A histidine near the end of a helix marks this site on a HEPN domain-containing protein, and the starting nanobody (VHH) meets it with a framework tryptophan. Around it lies a largely helical surface that mixes aliphatic and charged side chains. All structures and binding effects here are computed, not measured.

Target sequence: MDLLKRRALSFLEAAKFSLQKGFYDLAAFNAEQAAQIYLKATLLELIGDYPRTYSLIHLLSELKRVDEKLVDGFIRENKRGLHNLEDAYLTSRYFYKSFDREDGEYLIDLAERVISLCEKLRHSMGKI

Starting nanobody: EVQLVESGGGLVQAGGSLRLSCVASGITSNFFFMAWYRQPPGNERDWVATILGKVIDYADSVKGRFTVSRDNAKNTLYLQMNSLEPEDTATYYCWDLYRQIWGQGTLVTVSS

Modelled complex:
């Protein structure tokens, strides 16, 4: 069992639960954690290592080694959202930003898209 | 303990349709991290589709012909397969991404 991937999906479940309860800042934080941990787990599996960074775009960029066109397209289409997602970690901890329901829904959806991209890249490498 | 059971497979002529079901038991949340795979005779398992909450993604070979859907009340994942081709002949499996468990599979045979 891949412990890091299970942990990332647990954060995604926690994000959805937080959204249900109206804890939108916590939903955003948990969505960011889900995406970050899943990216690192995917890099560890496919590349053998990952950069020690909090930057989601940096982590995504390392996956270009697997499929440059797919990853570039994903980053380009979602660049603003990815910045918002990675900022949710810092904003909810240090600078308190009020997230609303639409923010939480968007960030959870984006985290799901990041994880879906990771799975697509894994399948292209013959992983199950 | 979570178990996955696929059903709905069978023999169908090319151009036909089938709907597969995957019933999950023992799940404690209304959310599924699930996928469909298929294993053609004598070949390795191939990815078909992934569903992560609202995000659904498909292999290029089935996009536009297959549709994944989910009934949370029944803990059931569906795969609607339309415009079936002989190349779609395979044993179809559902996969739980979180728990990393397979169902037992259901055989789909598409005849010319």

Numbering runs sequentially along each chain, with no antibody scheme. Initially, the binder's W47 hydrogen-bonds to that histidine, target H123, while binder F33 covers target L9, L12 and E13. Each variant builds on, and is compared with, the best design so far, and only improvements carry forward.

L52M+Y58H, both in CDR2, is predicted to be unfavorable for binding. Methionine rests on target I115 and S116 as leucine did, while histidine gives up a faint contact with target K120. A more flexible chain covering the same surface may offer no benefit.

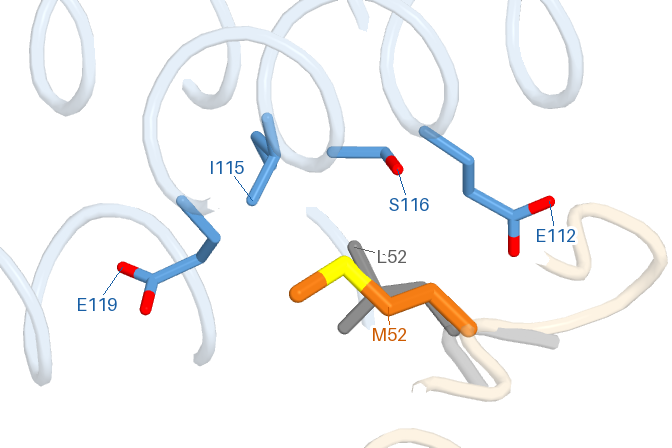
L52M beside target E112, I115, S116 and E119, with the old side chain gray, the new one orange and target residues blue. Throughout, dashed lines are the polar contacts of just the one model drawn; the text counts only contacts that most of the models share.

F31N+G53E+L97M makes predicted binding weaker. Binder E53 gains a salt bridge to target K16, N31 grazes target E13, and M97 keeps leucine's contact with target E119. Losing the W47 hydrogen bond and binder D57's salt bridge to target K120 may offset the gain.

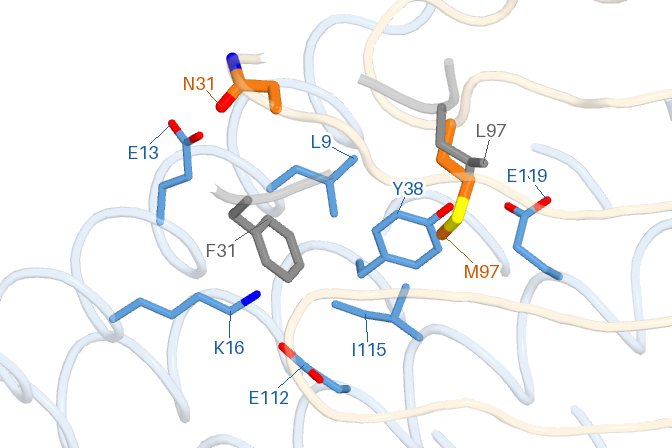
L97M and F31N with target residues including E13, K16 and E119.

Modelled binding deteriorates after G53R+Y98H. The arginine pairs with target D109 and E112 but approaches the positive K16, and the CDR3 histidine adds a hydrogen bond to target E13. Repulsion and the loss of W47's hydrogen bond may outweigh these additions.

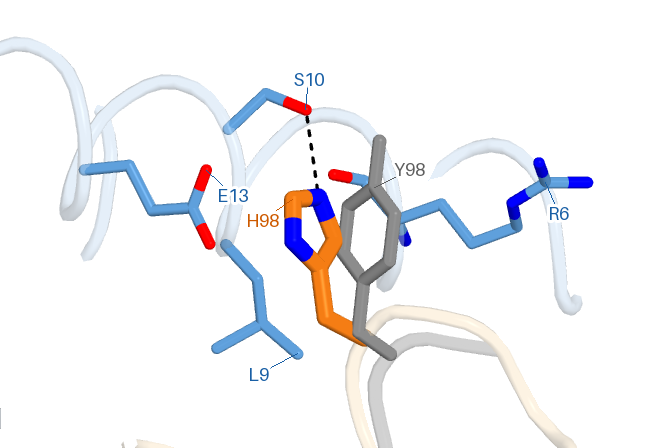
Y98H beside target R6, L9, S10 and E13.

The computed effect of V55R+D57S is strongly unfavorable, and the binder cannot be placed reliably. Valine lay against target E112 and R113, and aspartate paired with target K120. Disturbing either CDR2 contact could be responsible.

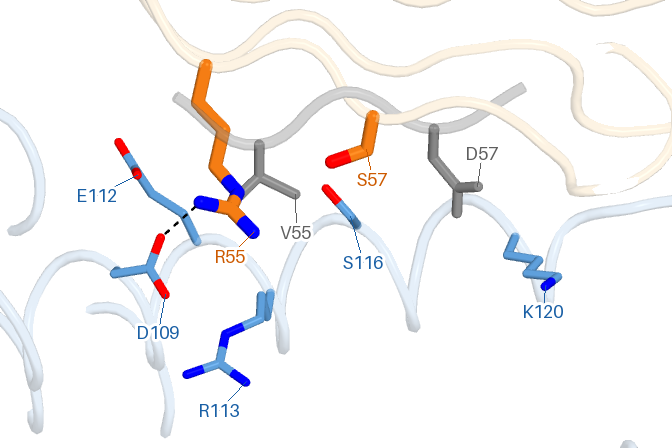
V55R and D57S with target E112, R113 and K120.

K54R+W95F makes predicted binding stronger and is carried forward. Arginine in CDR2 only brushes target E112, as lysine did, and neither aromatic at CDR3 position 95 holds a steady target contact here. Binder L52 now reaches target E112, but the contacts do little to explain the gain.

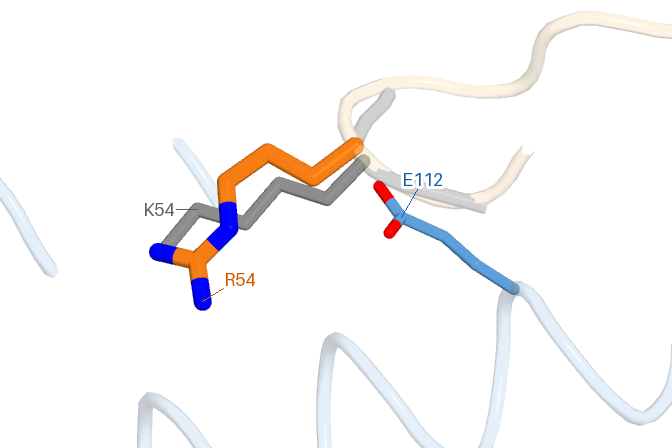
K54R beside target E112.

Expected binding deteriorates sharply after L52F+Y58R, leaving no dependable model of the complex. Leucine sat against target E112, I115 and S116, and tyrosine skimmed target K120. An arginine near that lysine might be repelled, though the added ring could also contribute.

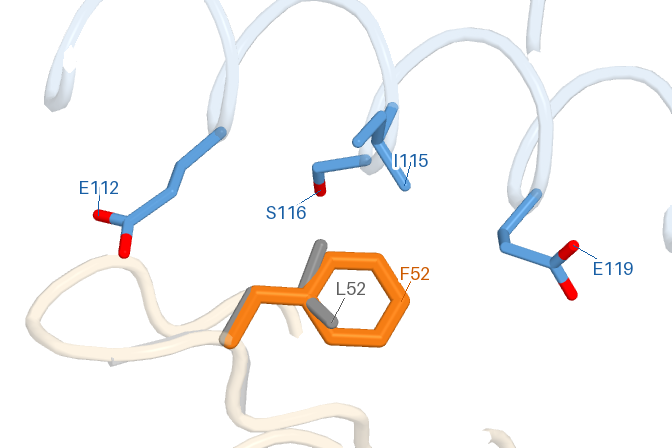
L52F with target E112, I115, S116 and E119.

F32I+R54A is predicted to be strongly unfavorable. Isoleucine in CDR1 keeps phenylalanine's marginal contact with target E13, while alanine loses touch with target E112. So little change does not explain the drop, although arginine may supply longer-range attraction to this acidic patch.

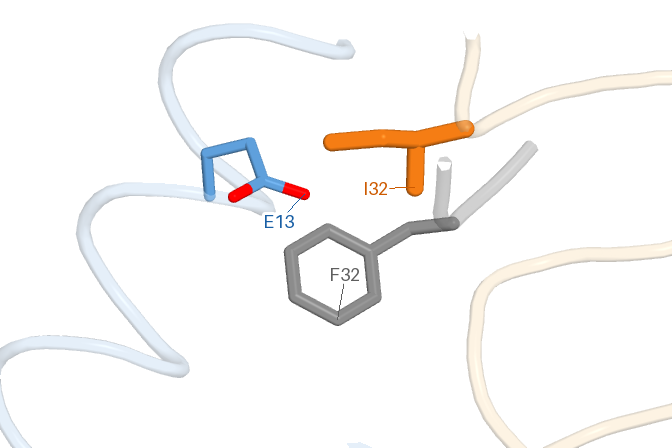
F32I beside target E13.

L52F+L97K makes modelled binding stronger, and both substitutions are kept. The phenylalanine extends to target L9 and L12, a suitably hydrophobic surface. In CDR3, lysine retains leucine's packing against target E119 and adds a salt bridge, despite the nearby target R122. Either could drive the gain, which survives the loss of binder D57's salt bridge.

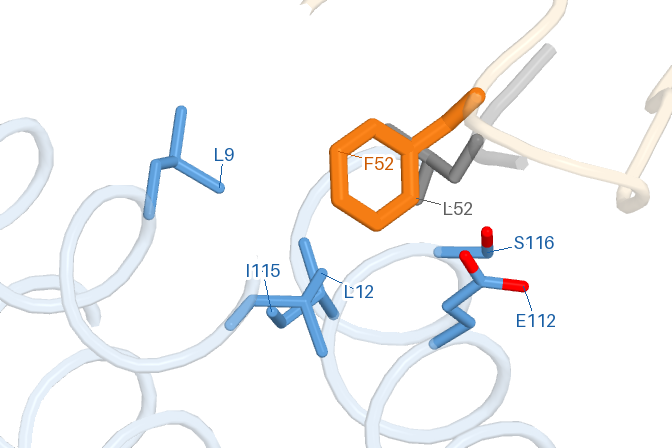
L52F among target L9, L12, E112, I115 and S116.

Predicted binding deteriorates greatly after F31R+F52R. The binder docks differently, with its formerly free position 31 pairing with target E105 near R101, and its R52 lying against target E105 and Y106. The hydrophobic patch that held phenylalanine probably accommodates a charge poorly.

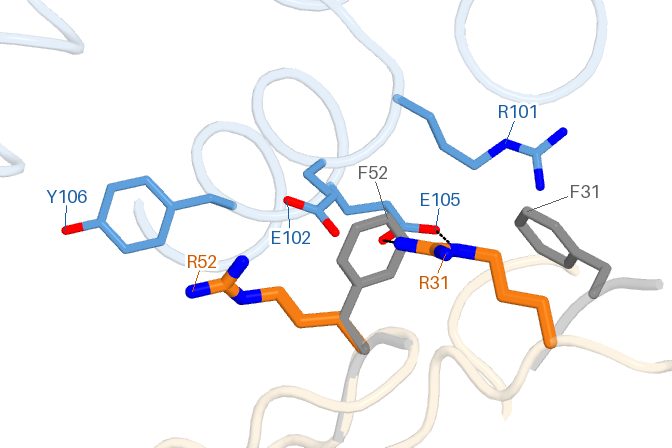
F52R and F31R near target R101, E102, E105 and Y106, with the old binder laid onto the new pose.

The computed effect of F31V+Y98L is about neutral, so neither is kept. Valine gains contact with target L12 and E13, and binder S29 and N30 hydrogen-bond to that glutamate, without evident benefit. Leucine covers target L9, which by now is all that tyrosine does.

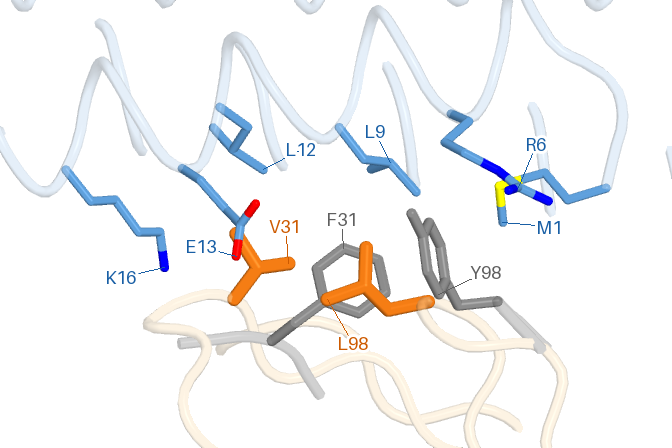
Y98L and F31V with target residues including L9, L12 and E13.

R54E+D57E makes predicted binding much weaker. The longer acid at binder position 57 restores the salt bridge to target K120, but binder E54 puts a negative charge in place of a positive one near target E112. That reversal is a plausible cause.

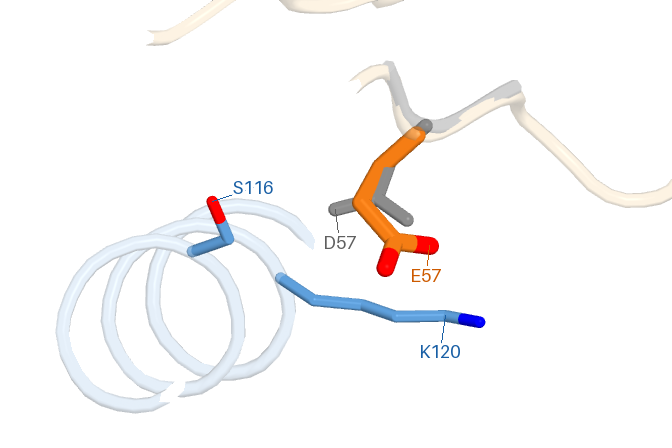
D57E beside target S116 and K120.

Modelled binding deteriorates steeply after N30F+F52Y+F95H. Binder position 30 still only grazes target E13, and tyrosine keeps phenylalanine's partners, but histidine loses the contact that F95 now makes with target I128. That loss, or a hydroxyl brought against hydrophobic residues, may be costly.

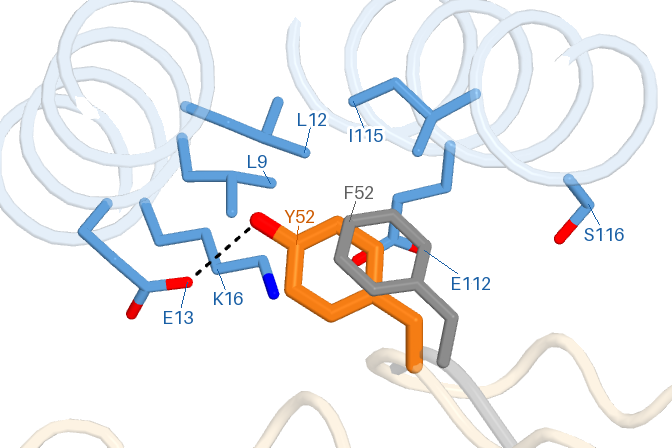
F52Y with target residues including L9, L12, E112 and I115.

F33S+R54I+Y98R is predicted to be strongly unfavorable, and no trustworthy binding arrangement emerges. Both replaced rings lay on target L9, with binder F33 also reaching target M1 and E119. The variant plausibly suffers from stripping that cover while removing the arginine near target D109 and E112.

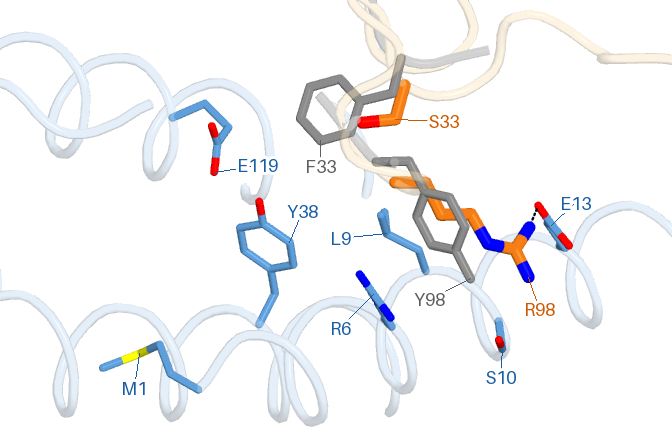
Y98R and F33S with target residues including M1, R6, L9 and E119.

F32E+F52L+Y98T makes computed binding stronger and becomes the best design so far. Previously unengaged, binder position 32 now forms a salt bridge with target K16, albeit near the like-charged E112, and binder N30 hydrogen-bonds to target E13. Leucine holds target L12, E112 and I115 but releases L9, which threonine only skims. The polar gains in CDR1 may outweigh the reduced packing.

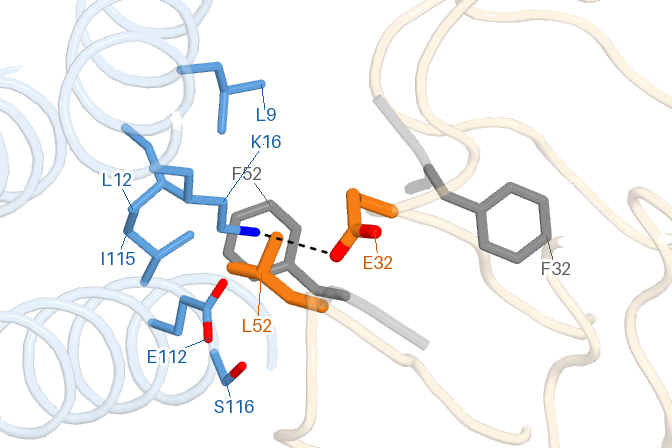
F52L and F32E with target residues including L12, K16, E112 and I115.

Expected binding deteriorates sharply after L52F+R54F+V55L. Binder F52 regains target L9 and L55 keeps valine's partners, but F54 has no lasting contact. The binder shifts and loses its CDR1 links to target E13 and K16, perhaps because of the bulkier, less positive CDR2.

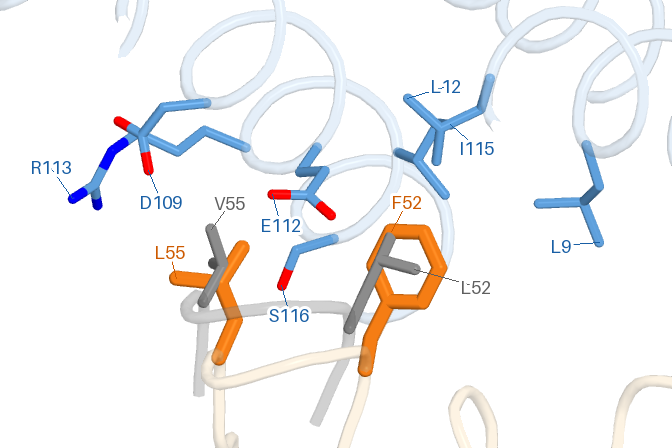
L52F and V55L with target residues including L9, L12, E112 and R113.

The predicted effect of N30Y+L52F+F95L is strongly unfavorable. Tyrosine forfeits asparagine's hydrogen bond to target E13, and binder L95 scarcely reaches target I128. Renewed contact between binder F52 and target L9 apparently cannot compensate.

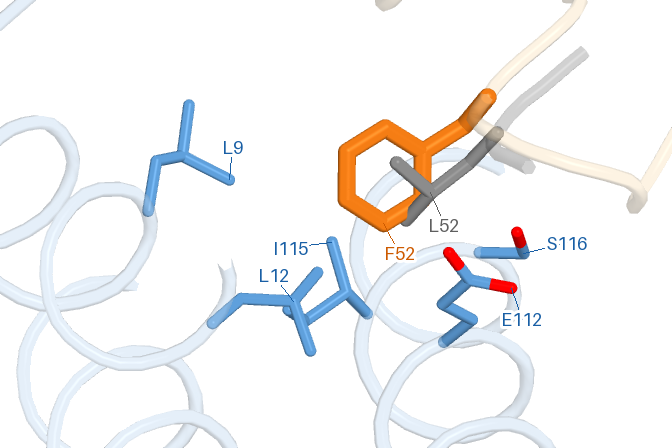
L52F beside target L9, L12, E112, I115 and S116.

T50V+Y58F makes modelled binding weaker. Each substitution removes a hydroxyl from CDR2. Position 50 trades a light contact with target H123 for equally light ones with S116 and E119, while position 58 stays at the fringe of target K120. Binder Y37 and D60 gain polar contacts, so the interface offers no clear explanation.

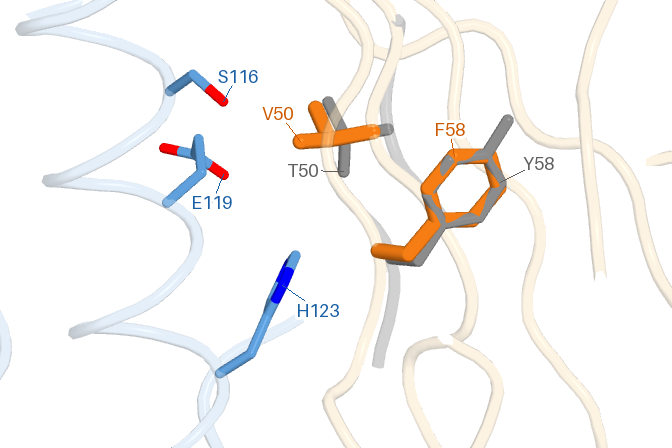
T50V and Y58F with target S116, E119 and H123.

Predicted binding remains comparable after G53Y+Y58G, which is not adopted. The new tyrosine lies across target L12, K16 and E112, while the glycine backbone and binder D60 engage target K120. Binder E32 loses its salt bridge to target K16, so gains and losses may cancel.

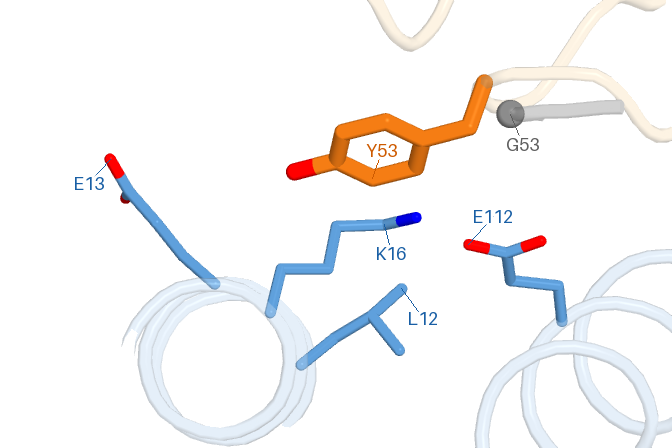
G53Y beside target L12, E13, K16 and E112.

The best design overall carries F32E+K54R+W95F+L97K+Y98T, with position 52 back to leucine. Its interface is modelled with confidence, and its predicted binding is far stronger than that of the start.

Final nanobody: EVQLVESGGGLVQAGGSLRLSCVASGITSNFEFMAWYRQPPGNERDWVATILGRVIDYADSVKGRFTVSRDNAKNTLYLQMNSLEPEDTATYYCFDKTRQIWGQGTLVTVSS

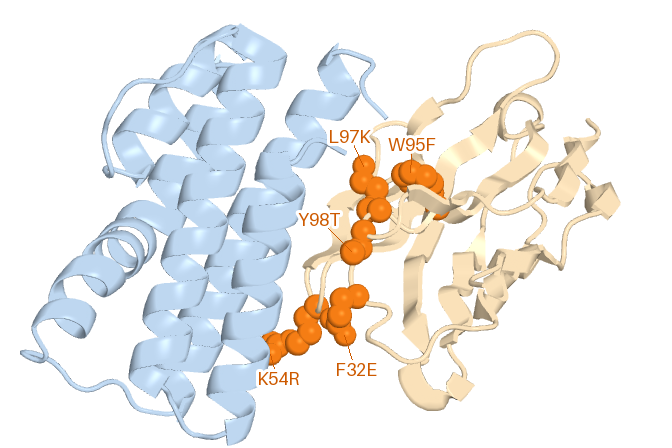
The final complex, with the target pale blue, the binder pale orange and side chains that differ from the start as orange spheres.

The predictions favor a binder with a hydrophobic center: F33 on target L9 and E119, L52 on target L12, E112 and I115, and V55 against target E112 and R113. Phenylalanine at 52 appears in one improvement and several large losses, so its value seems to depend on accompanying substitutions. Toward the target's C-terminus they favor aromatics, with binder W47 on target H123 and binder Y37, F95 and W102 around target I128.

Around that center, they favor matched polar side chains: asparagine at 30 for target E13, an acid at 32 for target K16, lysine at 97 for target E119, and arginine at 54 near target E112. Every variant that removes this arginine fares much worse despite its slight contact, although no substitution is tested alone. The predictions argue against a charged or polar residue at 52, a small one at 33, and histidine or leucine at 95. They also caution against counting on an added salt bridge, since several variants gain one and still lose predicted binding strength.